A methionine on a loop of the Aspergillus RBP protein offers a binder a flexible, nonpolar side chain to enclose. The target sequence, possibly a single domain of the protein, is: MDQPLPSQERDYSFGKGYCWIMTATERAHIAQMLMVDISELSIRGNIMLQDRGVCSCCGKHTGLDDMVHNAMFAGVHTQEFMLNILKTGPTGPSPAHSIICSRCGTKHEGDYMWIPPAEVWDLDDK

The starting design, a minibinder of 93 residues, is: MSEEIKKIIKKFIQRVSMSIMNYAKEKKQQGEELSEEEKEALTEVIKLLIEIYRKYLKDDKNLRDQLEFLLEHARKKWMSDEEVEELRELLNQ

Computed backbone of the complex, before any changes:
Amino acid sequence: MDQPLPSQERDYSFGKGYCWIMTATERAHIAQMLMVDISELSIRGNIMLQDRGVCSCCGKHTGLDDMVHNAMFAGVHTQEFMLNILKTGPTGPSPAHSIICSRCGTKHEGDYMWIPPAEVWDLDDK
Amino acid sequence: MSEEIKKIIKKFIQRVSMSIMNYAKEKKQQGEELSEEEKEALTEVIKLLIEIYRKYLKDDKNLRDQLEFLLEHARKKWMSDEEVEELRELLNQ
């Protein structure tokens, strides 16, 4: 099981942002939920308003797969929106929200929100 | 069977699976329930997807895992535990 890399923290005009680089396990899980091949996930991470946490119940590191899972079951985001973010990056903000752990179903309070400034997309691996 | 045709069939299964999940999600977001006719139709489509997978793509573990996820999504949205287990057994034969 992959451990996530430490999030890169940066100061932006909106405040602090945290770059979440997806693990291989997260990418596979997202591809499964979105019914695509893993090669169709062109972006490797995203900037989030909140840093990763660890699920207090099962120990899962909070990941972009939890964001996608919540969109599939809680109805916060569309699948097309998730694919666009994961492929090209966000074009605008989404509402911050709590998340439900995709492994065990435990709710975690927080401000999980995609951060949209296009200038940060050069965080892709070069 | 050519790898090109298998790729087309795989994409068909993936896209129809996505459409099923989107339809069920959209109904719930609009405050509507799936009708019994809709539940029955969606369940039959899922069964057909599984049969196509078994016939042409049985070796594809990633697609099998995707169909497992589709069944769990259906369980949470409309499908009974009994129907899910019947279809899961079919999927894994």

All structures and binding effects described here are inferred by computation, not observed in experiments.

That methionine, target M35, lies between Q14, S17, M18 and M21 of the binder's helix 1 and Q66 of its helix 3. Binder F69 and H73 meet target F73, while binder K10 and K11 form salt bridges with target D37 and E40. The starting design is the first lead.

Following S17Y and K76Y, the target is predicted to be bound far more weakly than by the current lead. Binder S17 rests against target M35, and binder K76 only grazes target H69. The variant has no reliable docking arrangement. A tyrosine may crowd the methionine where a serine fits, although either mutation could be responsible.

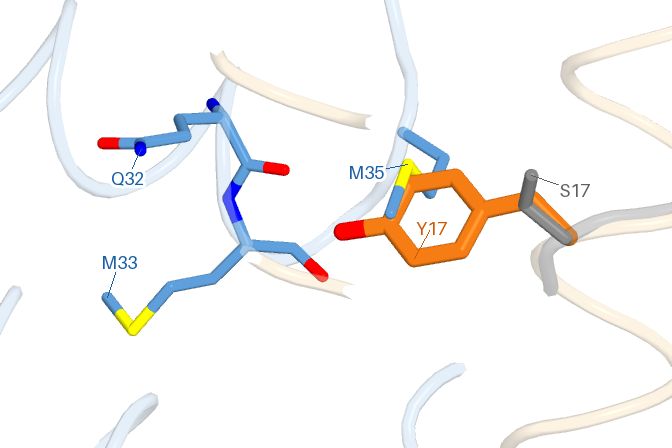
S17Y overlaid on the earlier pose near target Q32, M33 and M35, with the old side chain gray, the new one orange and target residues blue. These views use one predicted model apiece and draw its polar contacts as dashes; the text follows the consensus of the predictions, so the two can differ.

The K25N, F69I, K76I, K77R variant's computed affinity is far higher than the current lead's. In helix 1, N25 keeps the lysine's hydrogen bond to the target H77 backbone, adds one to the M72 backbone and touches target V76. In helix 3, I69 retains the phenylalanine's contacts and also reaches target M35, while I76 settles against target F73. R77, replacing a lysine with no steady contact, hydrogen-bonds to the backbone of target M72, F73 and G75. Binder M21 and N22 also gain contacts. Polar groups matched to exposed backbone, with a nonpolar partner for the aromatic ring, plausibly explain the gain, though no mutation is isolated. This design becomes the lead.

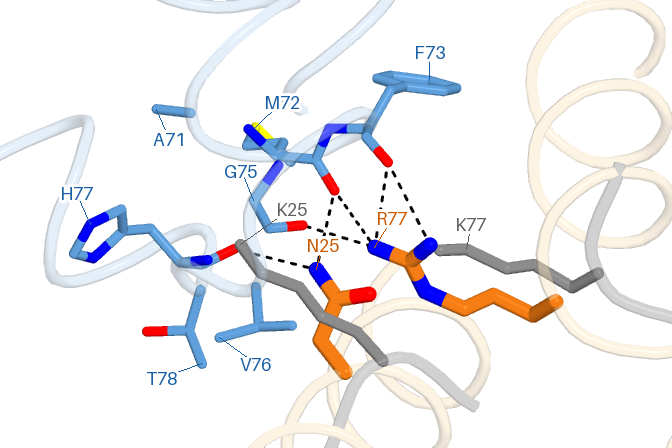
K25N and K77R beside target M72, F73, G75, V76 and H77.

Together, M18V and I69S render the binder more potent at binding the target in the model. V18 keeps the methionine's contacts with target M35 and Q79 but gives up L34, and S69 only brushes the surface that isoleucine covered. Binder M21 moves from target F73 to M72, while binder D65 and E72 gain side-chain contact with target Q32 and F73, respectively. The smaller residues may let the helices seat more comfortably. Both mutations are carried into the new lead.

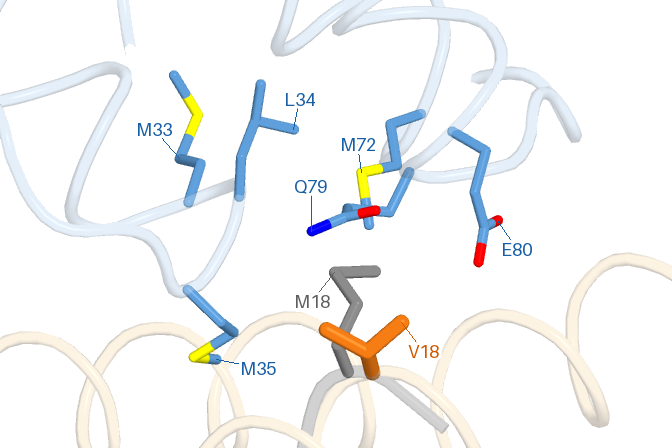
M18V among target L34, M35 and Q79.

Introducing N22H and Q29Y into the binder sharply lowers its predicted affinity. In the lead, N22 touches target T78 and hydrogen-bonds to E80 and the Q79 backbone, and Q29 lies against target V76. The variant docks differently, with H22 skimming target H69 and F73 and Y29 meeting target F73 and I100. These contacts apparently cannot replace the asparagine's polar network, and the lead stands.

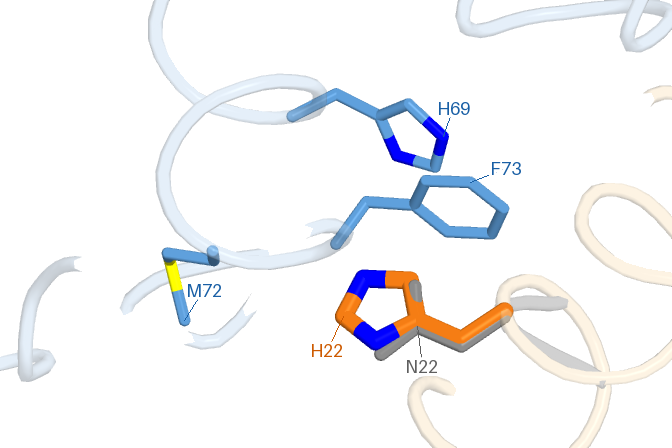
N22H near target H69, M72 and F73, with the old binder overlaid on the new pose.

Following Q14P and I76E, the target is expected to be bound much less well. Binder Q14 borders target M35 and binder I76 covers target F73, but the variant cannot be placed with confidence. Proline lacks the backbone hydrogen that a helix uses, and glutamate is a poor partner for a phenyl ring, so both are plausible liabilities.

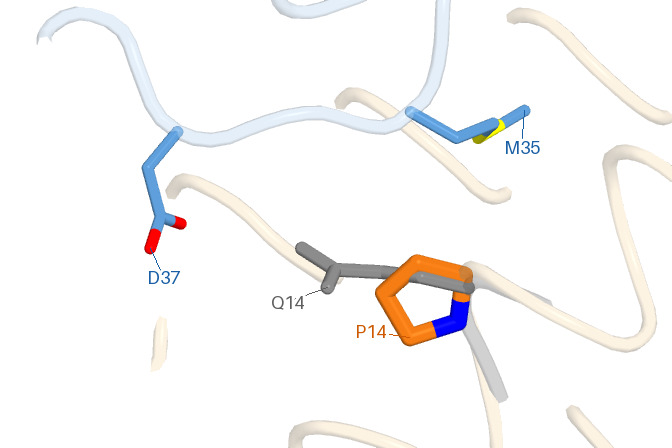
Q14P overlaid on the earlier pose near target M35 and D37.

For the M21G, N22S, S69A, H73R variant, modelled affinity is far below the lead's, and no dependable pose emerges. Glycine removes the side chain that bridges target M35 and M72, and serine shortens the reach of binder position 22 toward target Q79 and E80. Arginine replaces the ring lying against target F73. These losses may outweigh the small change at the lightly engaged binder S69.

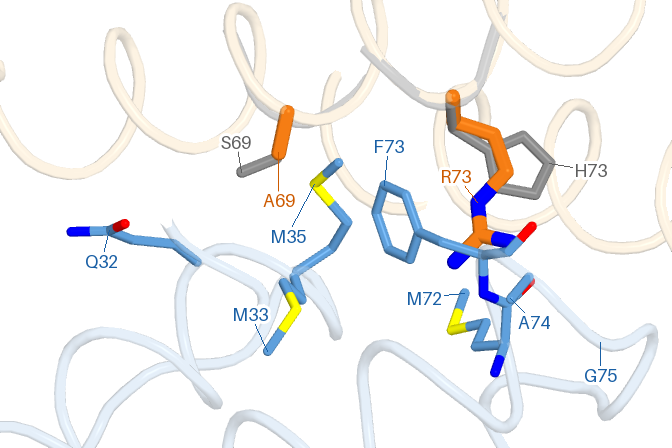
H73R and S69A overlaid on the earlier pose near target Q32, M33, M35 and F73.

The combination V18K, S69I, I76K and R77L is predicted to render the binder far less potent, with its placement uncertain. Lysines bring charge to where binder V18 meets target M35 and binder I76 meets target F73. Leucine cannot supply the arginine's hydrogen bonds to the target F73 and G75 backbone. Isoleucine at binder position 69 was present in an earlier lead, so it is unlikely to explain the whole drop.

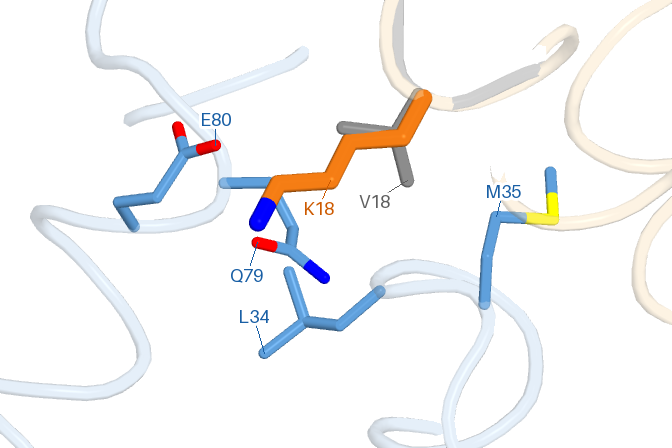
V18K overlaid on the earlier pose near target L34, M35, Q79 and E80.

Introducing N25F and S69L greatly lowers computed affinity and leaves the docking unresolved. Phenylalanine has no side-chain donor for the target M72 and H77 backbone, which binder N25 engages. Leucine restores bulk near target M33 and M35, but earlier designs dock with large residues there, making the lost amide the likelier cause.

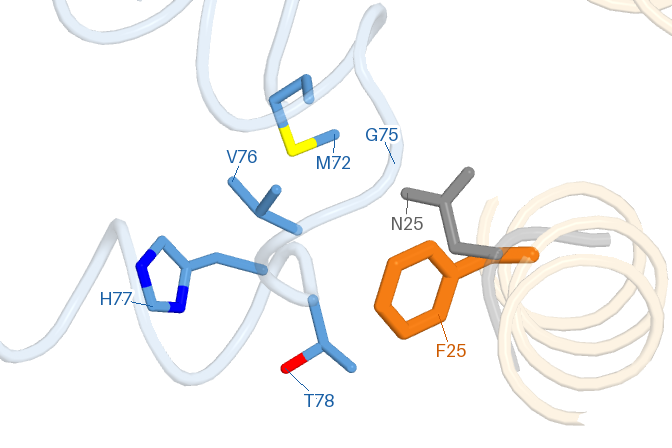
N25F beside target M72, G75, V76 and H77.

Following V18L, M21A, N25Q and L70I, the target is predicted to be held far more weakly, in no well-defined orientation. Binder V18, M21 and, marginally, L70 all border target M35, so its surroundings are reshaped from several sides, with alanine removing most of the bridge to target M72. Glutamine also lengthens the amide that meets the target backbone. The individual effects cannot be separated.

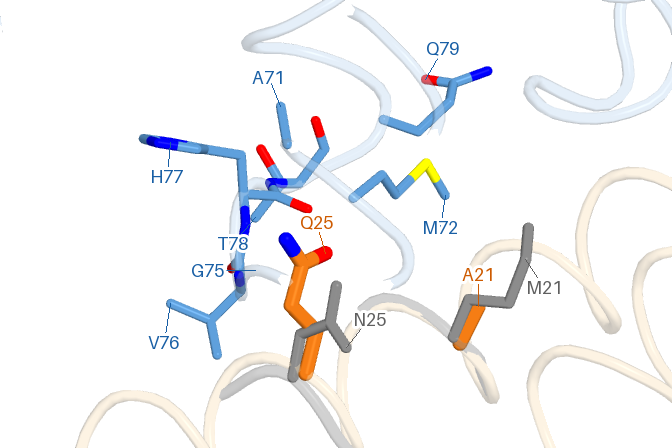
N25Q and M21A overlaid on the earlier pose near target M72, V76, H77 and Q79.

The Q66M, S69A, E72A, I76R variant's affinity appears much lower in the prediction, which yields no trustworthy complex. Binder Q66 hydrogen-bonds to the backbone of target A31 and V36 while lying against Q32 and M35. Methionine is similar in size but lacks the amide. Beyond the modest change at binder S69, the remaining mutations trim one neighbor of target F73 and put a charge on another.

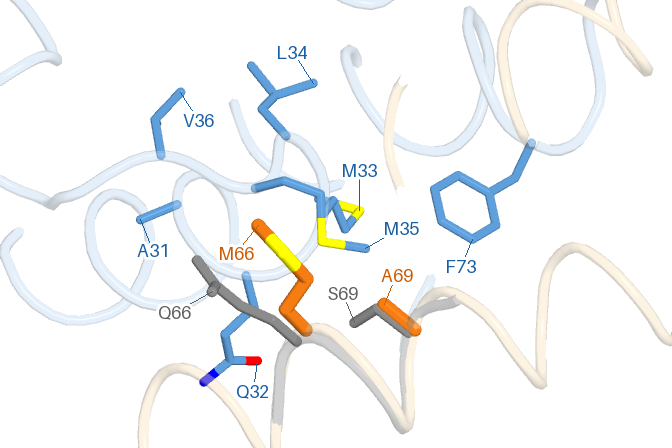
Q66M and S69A overlaid on the earlier pose near target A31, Q32, M35 and V36.

Q14D, Q29Y, D65S and Q66A together render the binder far less potent in the model, which finds no convincing pose. Alanine removes the hydrogen bonds of binder Q66, and aspartate at binder position 14, beside target M35, may be repelled by target D37. The contacts of binder Q29 with target V76 and binder D65 with target Q32 are also put at risk.

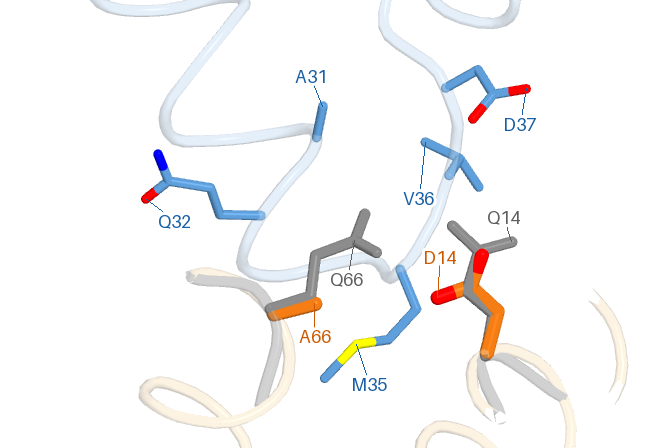
Q66A and Q14D overlaid on the earlier pose near target A31, M35, V36 and D37.

Introducing K28I and E72W lowers the binder's predicted affinity. I28 touches target V76 just as the lysine does. W72 keeps the glutamate's contact with target F73 and spreads onto target H69, S102, R103 and C104. The contacts do not explain the decline, but they show that a wider footprint need not score as a better one, and the lead is unchanged.

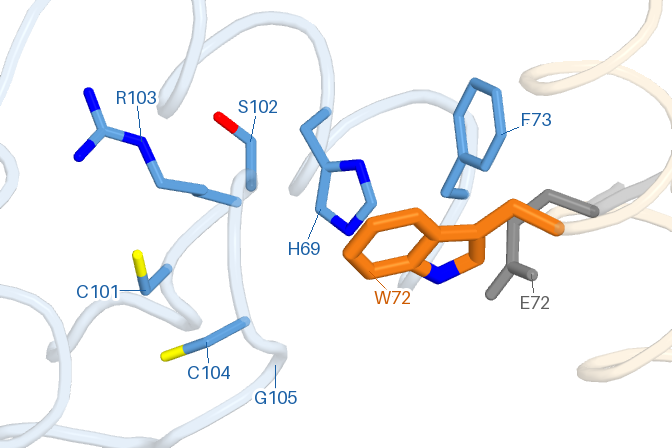
E72W among target H69, F73, S102, R103 and C104.

Following N25Y and I76M, the target is expected to be bound far more poorly, and the binder's position is uncertain. Methionine preserves the nonpolar character facing target F73. Tyrosine is the more drastic change, since its hydroxyl probably lies too far out to reproduce the asparagine's bonds to the target M72 and H77 backbone.

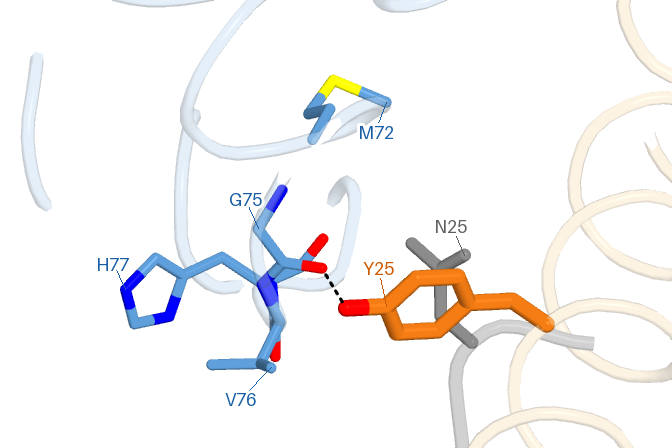
N25Y beside target M72, G75, V76 and H77.

The K28M, R77V variant's computed affinity is about the same as the current lead's. M28 maintains contact with target V76, whereas V77 loses the arginine's backbone hydrogen bonds and only grazes target F73. Meanwhile, binder E26 reaches target T78 and binder Q29 bonds to the target V76 backbone, which may compensate. The arginine thus seems dispensable in this setting, but neither mutation is carried forward.

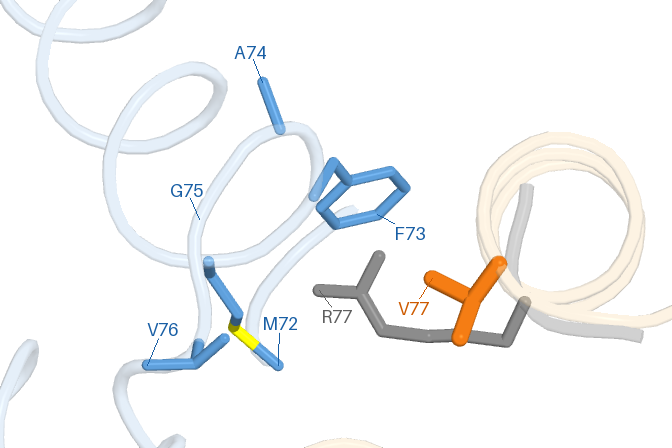
R77V near target M72, F73, G75 and V76.

The set Q14Y, S17M, V18L and Q66F is predicted to render the binder far less potent, without a credible binding mode. All the replaced residues touch target M35, and every replacement is larger. Crowding around the methionine is a reasonable inference, compounded by the loss of the binder Q66 amide.

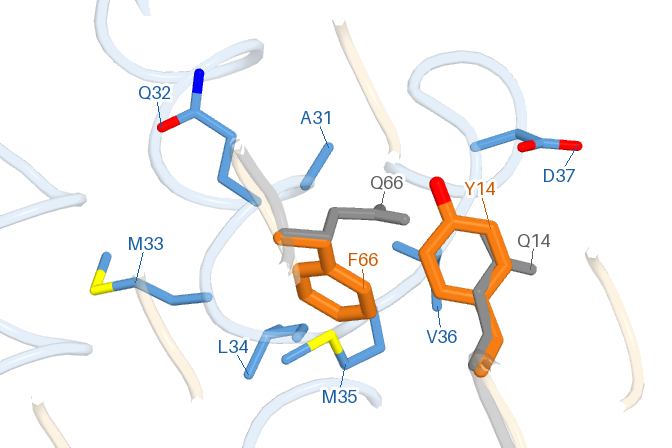
Q66F and Q14Y overlaid on the earlier pose near target A31, Q32, M35 and V36.

Introducing V18E, M21F, Q29R and Q66M steeply lowers modelled affinity, and the variant does not dock reliably. Glutamate places a charge beside target M35 and near E80, while phenylalanine puts a rigid ring where a flexible chain spans target M35 and M72. Arginine alters the contact with target V76, and the bonds to the target A31 and V36 backbone again lose their amide.

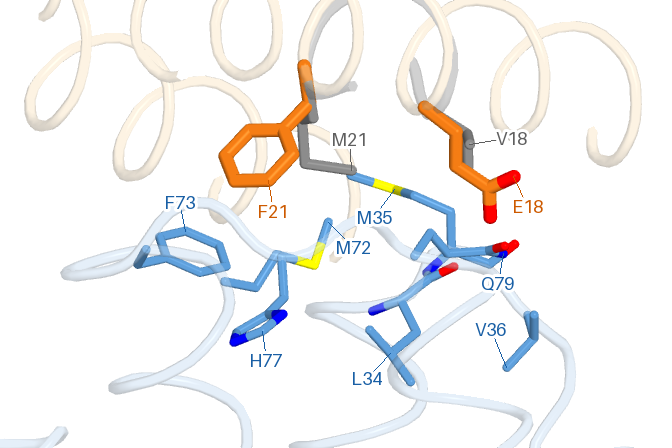
M21F and V18E overlaid on the earlier pose near target M35, M72, F73 and Q79.

Following V18L and D65T, the target is predicted to be bound far more weakly. L18 still meets target M35 and Q79, and T65 still meets target Q32, but binder N22 loses its hydrogen bond to target E80. Leucine may nudge helix 1 outward, although the contacts alone hardly account for so large a drop.

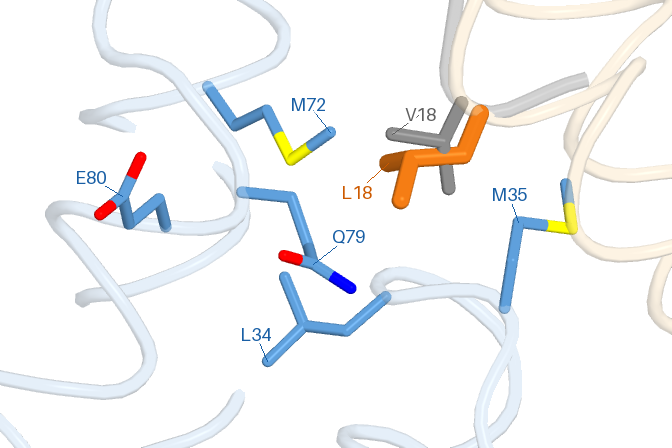
V18L among target L34, M35, Q79 and E80.

The N25D, E72G variant's computed affinity is far lower than the lead's, with no settled pose. Aspartate matches asparagine in shape but cannot normally donate hydrogen bonds, and it would likely repel the backbone carbonyls of target M72 and H77. Glycine removes a contact with target F73 and may also loosen helix 3.

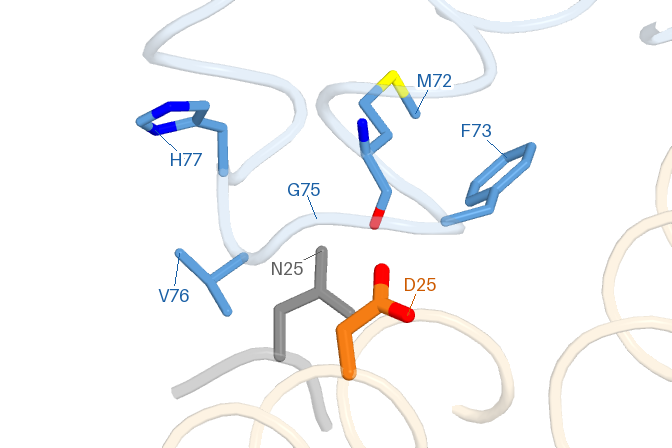
N25D beside target M72, G75, V76 and H77.

Together, N25Q and L70M render the binder less potent in the prediction. Q25 retains the asparagine's contacts and adds a hydrogen bond to the target G75 backbone, and binder Q29 gains one to the target V76 backbone. However, M70 loses the leucine's faint contact with target M35, binder M21 leaves target M35 and M72, and binder N22 releases target E80. The longer amide may hold helix 1 away from the surface, trading nonpolar contact for hydrogen bonds.

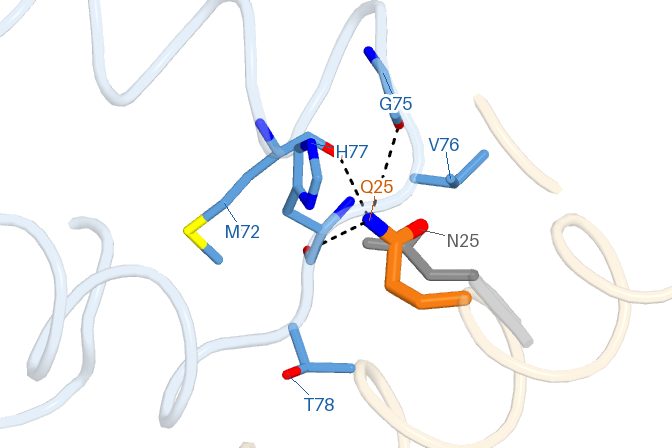
N25Q beside target M72, G75, V76 and H77.

The best design overall is therefore the lead that emerges from M18V and I69S. It differs from the start by M18V, K25N, F69S, K76I and K77R, has a confidently modelled interface and is predicted to bind far better. Its sequence is: MSEEIKKIIKKFIQRVSVSIMNYANEKKQQGEELSEEEKEALTEVIKLLIEIYRKYLKDDKNLRDQLESLLEHARIRWMSDEEVEELRELLNQ

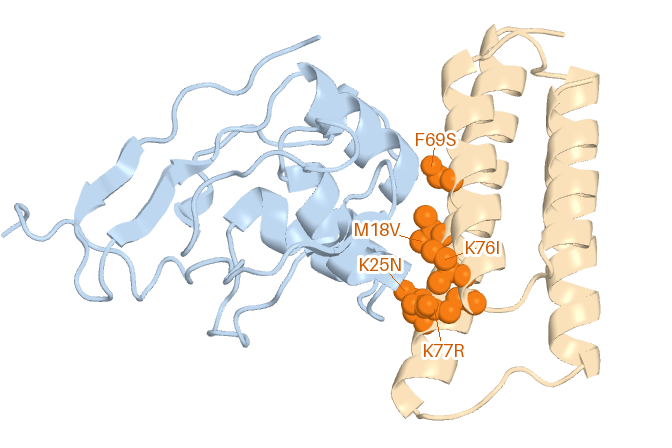
The final complex, with the target pale blue, the binder pale orange and side chains that differ from the start shown as orange spheres.

The predictions favor a binder that encloses target M35 without crowding it, using Q14, a small S17, a compact V18 and a flexible M21 that also reaches target M72, with a small residue at binder position 69. They favor amides of the right length at the polar positions: binder N25 for the target M72 and H77 backbone, binder N22 for target Q79 and E80, and binder Q66 for the target A31 and V36 backbone. Target F73 is best served by the cover of binder E72, H73 and a nonpolar I76. Binder positions 28 and 77 appear more tolerant, and the starting salt bridges are absent from the final interface.

Because every design combines mutations, these preferences remain inferences. The predictions argue against added bulk or charge around target M35, charge at binder position 76, proline or glycine in the contacting helices, and aromatic or acidic replacements for binder N25. Extra contacts are not favored when they come at the expense of the fit around target M35 and M72.